Side-chain substitutions in a minibinder against a DUF2513 protein

The target was a DUF2513 domain-containing protein from Vibrionaceae. Its site was a mostly helical surface, where a patch of aromatic and aliphatic side chains lay between an acidic loop and a helix-borne glutamate.

Target sequence: MRNLDVFNCAVVEIFHLCLHNFPVDTDIVTGDLAVKVSEYFEEQDGEDFFYQFLEIEKICTYTLSWLHNEDYIRFNRYSATESRAVLTEKGLNAVNSVPKSIKGEKTFKDIFSGGILKLSQPILTGVVVEFFKQQLGNVS

Starting minibinder, 64 residues: MTARESRLLAVMFAIVLRDQPELATDEDFDEIERQAREDPDFRAVYNAPDFQANLRRAREVRAQ

The two are predicted to dock like this:
């Protein structure tokens, strides 16, 4: 299990949740997010299950903070156990763009609206990499 | 209850005990101990050192 693979899964799921409720803020519970993300990785048993899950939850927590710090989401309410998040203007504009390297007219919003369960891990990685790469091009 | 569901239940207890130990009731502690006695998949997570640390911390908070 690689940290970047966990990050990519978390990004897709966070955007999925925010898009579903936009413009109403959405309740992102990092434990529930980690349950969903953990489905992409080989299940461990015994105490290894616990430590793998804690690592996934940790990465999910930092992914949420990173998306906020990079101005893709904004927190309307924040507590130790709950974050009320909504896409910023930057986040909304980014997800409404069309991936340059993918043939067709699907936006990132269309791709993310199905959640992570609709994407294989290699496709999910490629979409997330393209998403952030395009934002660097757009800013400049 | 599947093995995964049992492990997740244990992990969810651990997270609540870590983040909101003041919410744990005597009934919650009793349920944790019952699950650990009766369910080997729960017990395997329950036995992790960090789970035991969360449990001890929560019991100390409760005793205050």
């Amino acid at each position: 299990m690689r940290n970047l693979d966990v990050f990519n899964c978390a990004v897709v799921e966070i955007f999925h949740l925010c898009l579903h409720n936009f413009p109403v803020d959405t309740d992102i519970v990092t434990g529930d997010l980690a349950v969903k993300v953990s489905e992409y990785f080989e299940e461990q048993d015994g105490e290894d299950f616990f430590y793998q899950f804690l690592e996934i939850e940790k990465i999910c927590t930092y992914t949420l903070s990173w998306l906020h710090n990079e101005d893709y989401i904004r927190f309307n309410r924040y507590s130790a156990t709950e974050s009320r998040a909504v896409l910023t203007e930057k986040g909304l504009n980014a997800v409404n763009s069309v991936p340059k390297s993918i043939k067709g007219e699907k936006t990132f919003k269309d791709i993310f609206s199905g959640g992570i369960l609709k994407l294989s891990q290699p496709i999910l990685t490629g979409v997330v990499v393209e998403f952030f790469k395009q934002q660097l091009g757009n800013v400049s | 209850m599947t093995a995964r569901e049992s492990r997740l239940l244990a992990v969810m207890f651990a997270i609540v005990l870590r983040d909101q130990p003041e919410l744990a009731t005597d009934e919650d502690f009793d349920e944790i101990e019952r699950q650990a006695r009766e369910d080997p998949d729960f017990r395997a997570v329950y036995n992790a050192p960090d789970f035991q640390a969360n449990l001890r911390r929560a019991r100390e908070v409760r005793a205050q």

No experiments were done: the structures were computed, and each outcome was judged from the predicted interface.

In the starting model, the binder's first helix laid Leu8, Val11, Met12, Ala14 and Ile15 across target Phe49, Phe50 and Phe53. On either side, binder Arg7 and Arg18 formed salt bridges with target Glu43 and Glu57, respectively. The third and fourth helices met the target around Gly46, Phe50 and Tyr51. Each step modified the best design so far, called the template, and was compared with it.

The first step combined R7Q, L8E and D50Q, and was predicted to diminish binding greatly. No reliable pose emerged. Glutamine removed the charge that binder Arg7 had offered target Glu43, while glutamate put a charge where Leu8 had touched target Val35, Phe49 and Phe53. Burying a carboxylate is costly, although replacing Asp50, beside target Tyr51, may also have mattered.

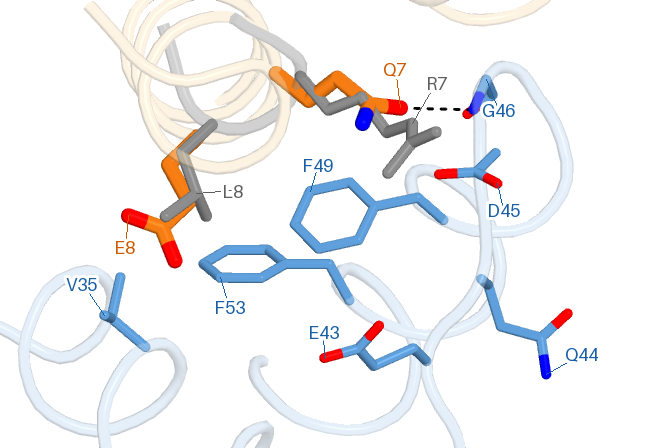
R7Q and L8E near target Val35, Glu43, Phe49 and Phe53, with old side chains gray, new ones orange and target residues blue. Only one of the repeated predictions is pictured each time, with dashes for its possible hydrogen bonds; only those that persist from model to model count as bonds in the text.

R7K and L8I came next and left predicted binding about the same. Binder Lys7 formed salt bridges with target Glu43 and Asp45 and a hydrogen bond to the Gln44 backbone. Ile8 still touched target Val35 and Phe49 but no longer reached Phe53. A polar gain may have offset a packing loss, or both may have been minor. The template was unchanged.

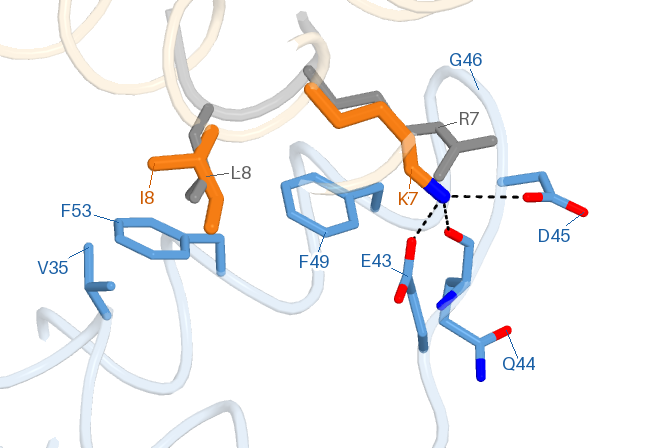
R7K and L8I with target Val35, Glu43, Gln44, Asp45, Phe49 and Phe53.

Pairing L8V with A14L was predicted to diminish binding. The variant could not be placed with confidence. Valine may have been too short to fill the hydrophobic space of binder Leu8, and leucine too large where Ala14 had rested against target Phe50.

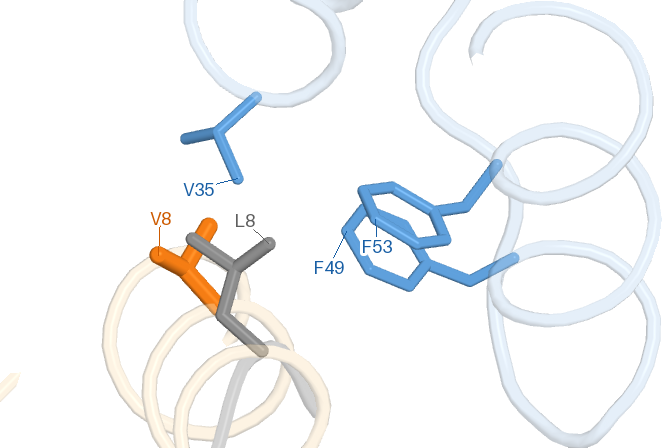
L8V with target Val35, Phe49 and Phe53.

The fourth step introduced R7K, M12L and F51H, which together were predicted to boost binding. Binder Lys7 again engaged the target's acidic loop, this time with Leu8 intact. Leu12 touched target Val35 as well as Phe53, the partner of Met12, and His51 in the fourth helix kept a ring against target Phe50. Binder Arg4 also gained a salt bridge to target Glu43. Better charge pairing and broader packing were plausible causes, though no single substitution could be credited. This design became the template.

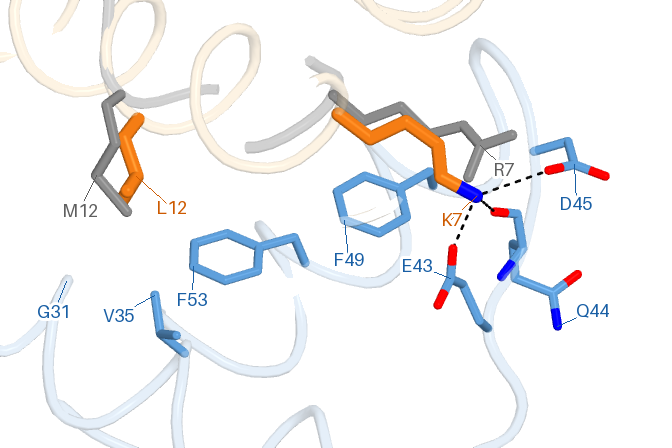
R7K and M12L with target Gly31, Val35, Glu43, Asp45 and Phe53.

With L9K and V45I, the prediction was a boost in binding. Position 9, in the first helix, had no stable target contact before or after. In the third helix, Ile45 touched target Phe49 and Phe50 as valine had, while the contact with target Gly46 passed to binder Ala44. The extra carbon may have fitted the rings more snugly, but the contacts did not clearly explain the gain. Both substitutions were carried forward.

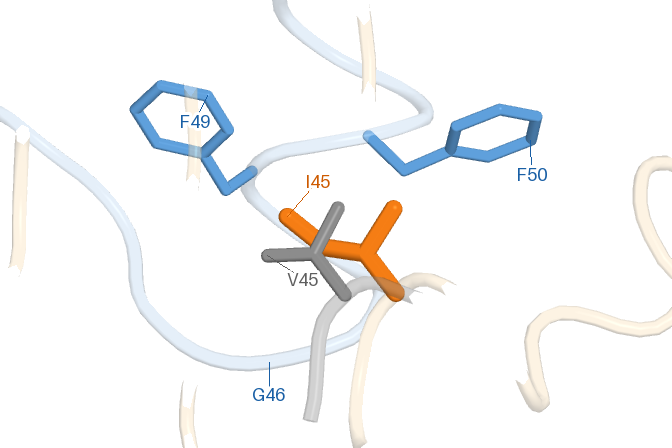
V45I with target Gly46, Phe49 and Phe50.

R4T and I45M, in the sixth step, were predicted to diminish binding sharply. The new pose was uncertain. Binder Arg4 had hydrogen-bonded to target Ser38 and paired with Glu43, a combination that short, neutral threonine was unlikely to reproduce. Flexible methionine may also have sat less firmly than Ile45 against the target's rings.

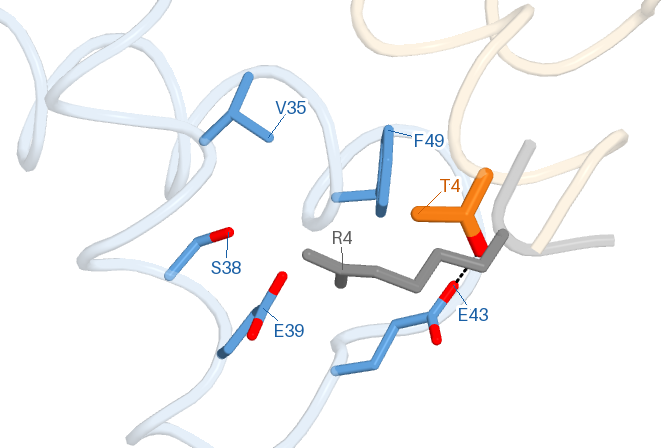
R4T with target Val35, Ser38, Glu39 and Glu43.

The seventh step, L12V with D50L, was predicted to diminish binding. Binder Leu12 had reached target Gly31, Val35 and Phe53, whereas the shorter valine made no lasting contact. Leu50 lay against target Phe50 and Tyr51 but lacked the hydrogen bonds that Asp50 had made to Tyr51. Binder Arg4 also lost its salt bridge, and His51 its packing. The added hydrophobic contact apparently did not repay these losses.

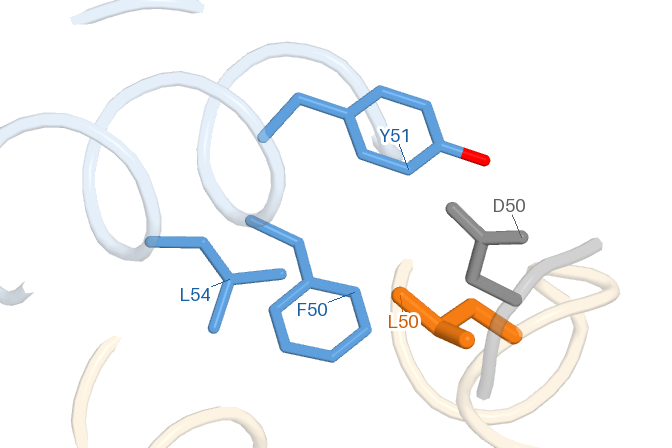
D50L with target Phe50, Tyr51 and Leu54.

K7V and L8Q together were predicted to diminish binding greatly, and gave no dependable pose. Valine could not replace the salt bridges from binder Lys7 to target Glu43 and Asp45. Glutamine brought a polar amide to the nonpolar surface under Leu8. Either change could have accounted for the loss.

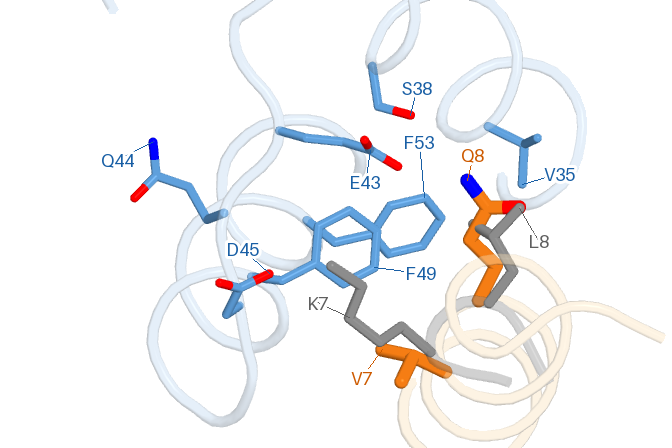
K7V and L8Q with target Val35, Glu43, Asp45, Phe49 and Phe53.

For K7F with L12S, the prediction was severely diminished binding. The arrangement of the complex was unresolved. A ring at binder position 7 might have touched target Phe49 but offered no charge to the acidic loop, and small, polar serine probably gave up the packing of Leu12.

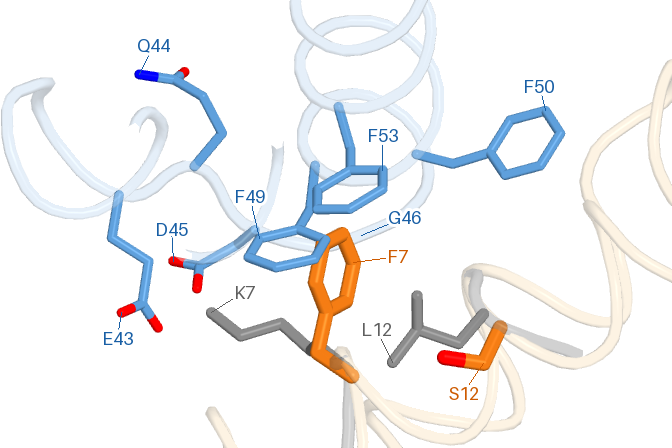
K7F and L12S, with the variant laid onto the earlier design's pose, near target Glu43, Asp45, Phe49 and Phe53.

The tenth step joined R4L, A14I and I45F, and was predicted to diminish binding greatly. The binder shifted on the target. Phe45 met target Phe50 and Tyr51, where Ile45 had met Phe49 and Phe50. Leu4 and Ile14 held no consistent contacts, and even the unaltered Lys7 lost its links to target Glu43 and Gln44. Extra bulk around target Phe50 may have levered the first helix out of position, just as the Arg4 anchor was removed.

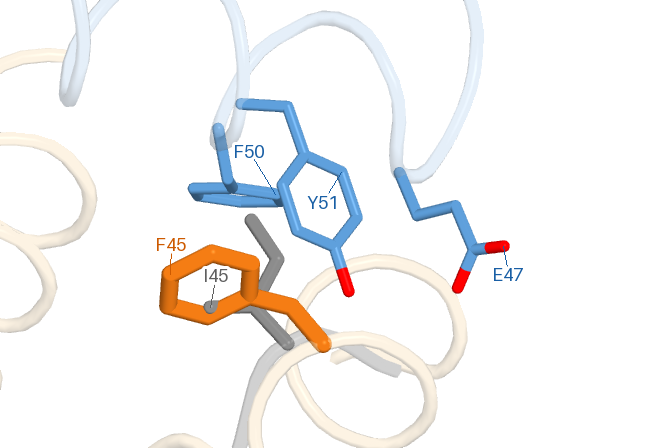
I45F, with the old binder laid onto the new pose, near target Glu47, Phe50 and Tyr51.

L12R and A44P made no appreciable difference to predicted binding. Binder Arg12 only grazed target Asp32 and Val35, while Pro44 kept alanine's contact with target Gly46. The contacts did not explain why losing the Leu12 packing cost so little, but the result suggested that this packing was not indispensable. Neither substitution was kept.

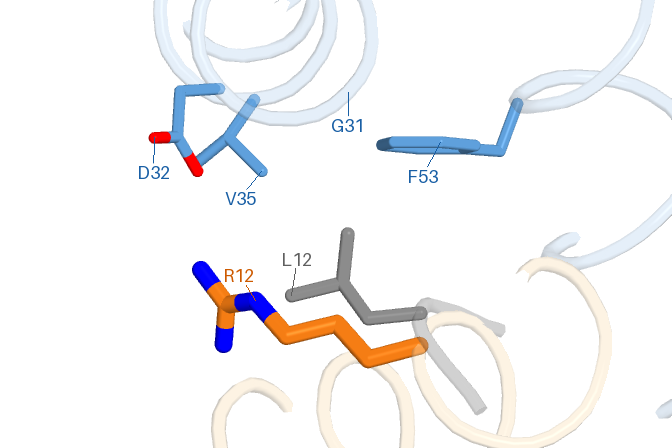
L12R with target Gly31, Asp32, Val35 and Phe53.

In the twelfth step, K7Q and A48E were predicted to diminish binding steeply. No trustworthy pose was obtained. Glutamine could donate hydrogen bonds but could not form the salt bridges of binder Lys7. Glutamate replaced a small loop residue that had rested on target Phe50. Both made the binder more negative, which probably suited this acidic site poorly.

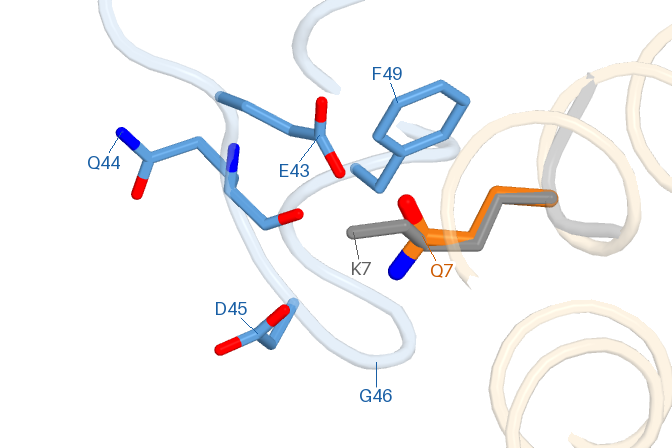
K7Q, with the variant laid onto the earlier design's pose, near target Glu43, Gln44, Asp45 and Phe49.

T2S and V16R followed, and were predicted to boost binding. Neither binder position, one in the opening loop and one in the first helix, touched the target consistently before or after, so the contacts offered no explanation. Longer-range attraction between Arg16 and the acidic target was one possibility. Both substitutions entered the template.

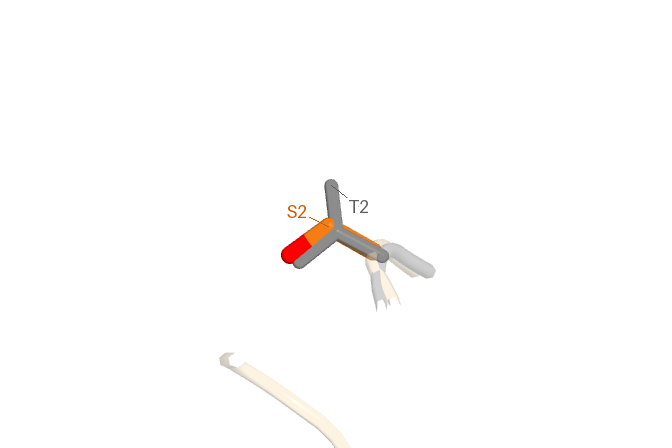
T2S, with no target residue close enough to be drawn.

The fourteenth step, R18E with H51D, was predicted to diminish binding greatly. The binder's placement became unreliable. Reversing the charge of binder Arg18 probably turned its attraction to target Glu57 into repulsion, while Asp51 put a carboxylate where the histidine ring had lain against target Phe50.

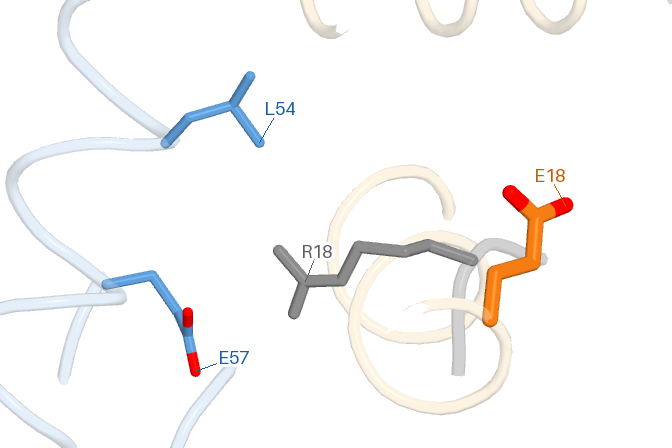
R18E with target Leu54 and Glu57.

Combining K7Q, V11L and A48K was predicted to diminish binding severely, with no well-defined pose. Besides the loss of the Lys7 charge, larger side chains may have crowded the aromatic patch: binder Val11 had touched target Phe49, Phe50 and Phe53, and Ala48 had touched Phe50. A positive charge at position 48 did not rescue the combination.

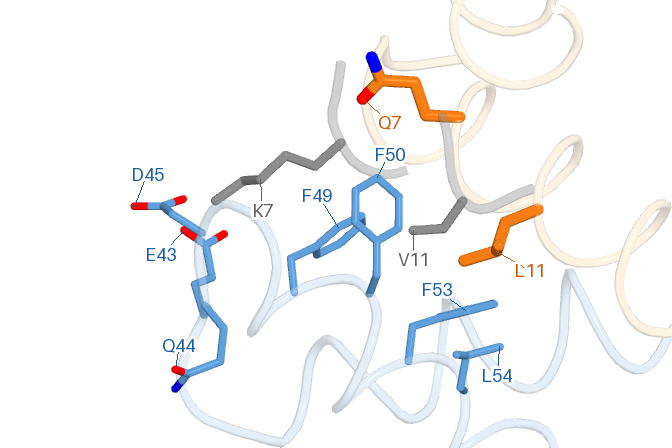
V11L and K7Q with target Glu43, Asp45, Phe49, Phe50 and Phe53.

For V11F and P49V, the prediction was greatly diminished binding. The model settled on no convincing arrangement. Phenylalanine may have overfilled the space that binder Val11 occupied among the three target rings. Pro49 had only brushed target Glu47 and Tyr51, but it may have helped to shape the start of the binder's fourth helix.

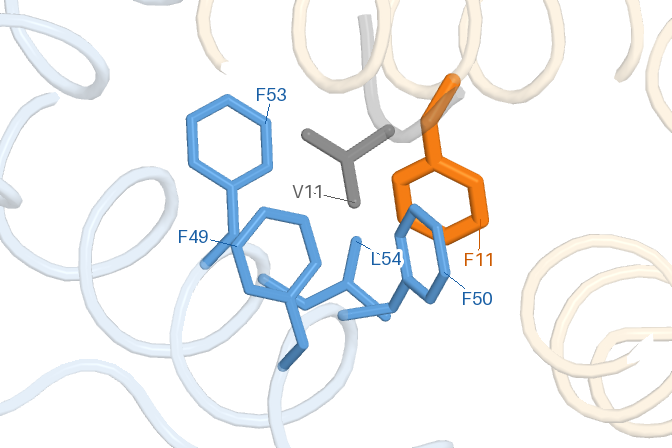
V11F with target Phe49, Phe50, Phe53 and Leu54.

The seventeenth step brought K7W, I45V and A48L, which were predicted to diminish binding sharply. Binder Trp7 lay against target Asp45, Gly46 and Phe49 without lysine's salt bridges or hydrogen bond, and Arg4 lost its salt bridge too. Val45 kept target Phe50 but not Phe49, while Leu48 touched target Glu47 in addition to Phe50. New packing again seemed a poor exchange for polar interactions.

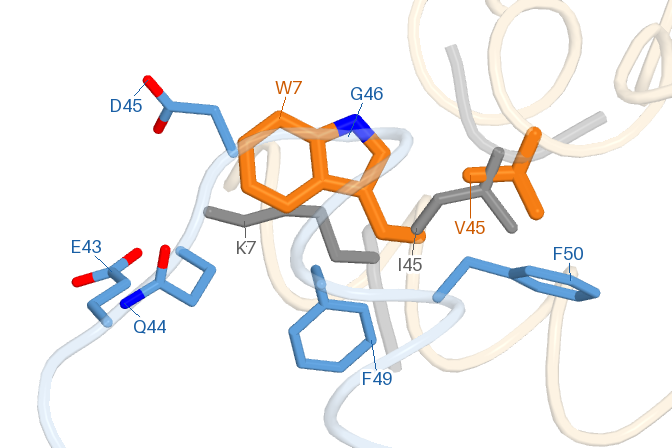
K7W and I45V with target Glu43, Asp45, Gly46, Phe49 and Phe50.

The best design was therefore the template from the thirteenth step. Its substitutions, T2S, R7K, L9K, M12L, V16R, V45I and F51H, were together predicted to boost binding greatly over the start, and its interface was modelled with confidence.

Final sequence: MSARESKLKAVLFAIRLRDQPELATDEDFDEIERQAREDPDFRAIYNAPDHQANLRRAREVRAQ

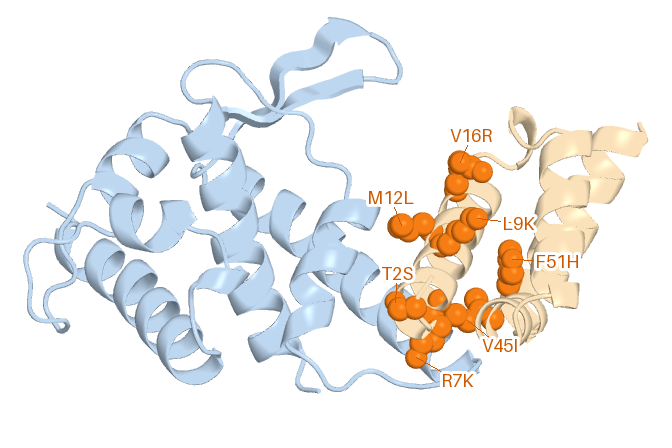
The final complex, with the target pale blue, the binder pale orange and side chains that differ from the start as orange spheres.

Against this target, the predictions favored a closely fitted hydrophobic center flanked by positive charges, although the substitutions came in groups and each position's preference remained an inference. Binder Leu8, Val11, Leu12 and Ile15 supplied aliphatic packing around target Val35, Phe49 and Phe53, with position 12 also tolerating arginine. Small Ala14 and Ala48, branched Ile45 and the His51 ring surrounded target Phe50, and Asp50 hydrogen-bonded to target Tyr51. Long basic side chains served the flanks: binder Arg4 and Lys7 at the target's acidic loop, and Arg18 at target Glu57. The predictions disfavored designs that removed any of those three charges, put polar groups at position 8, shortened position 12, enlarged positions 11, 14 or 48, or added carboxylates against the aromatic patch.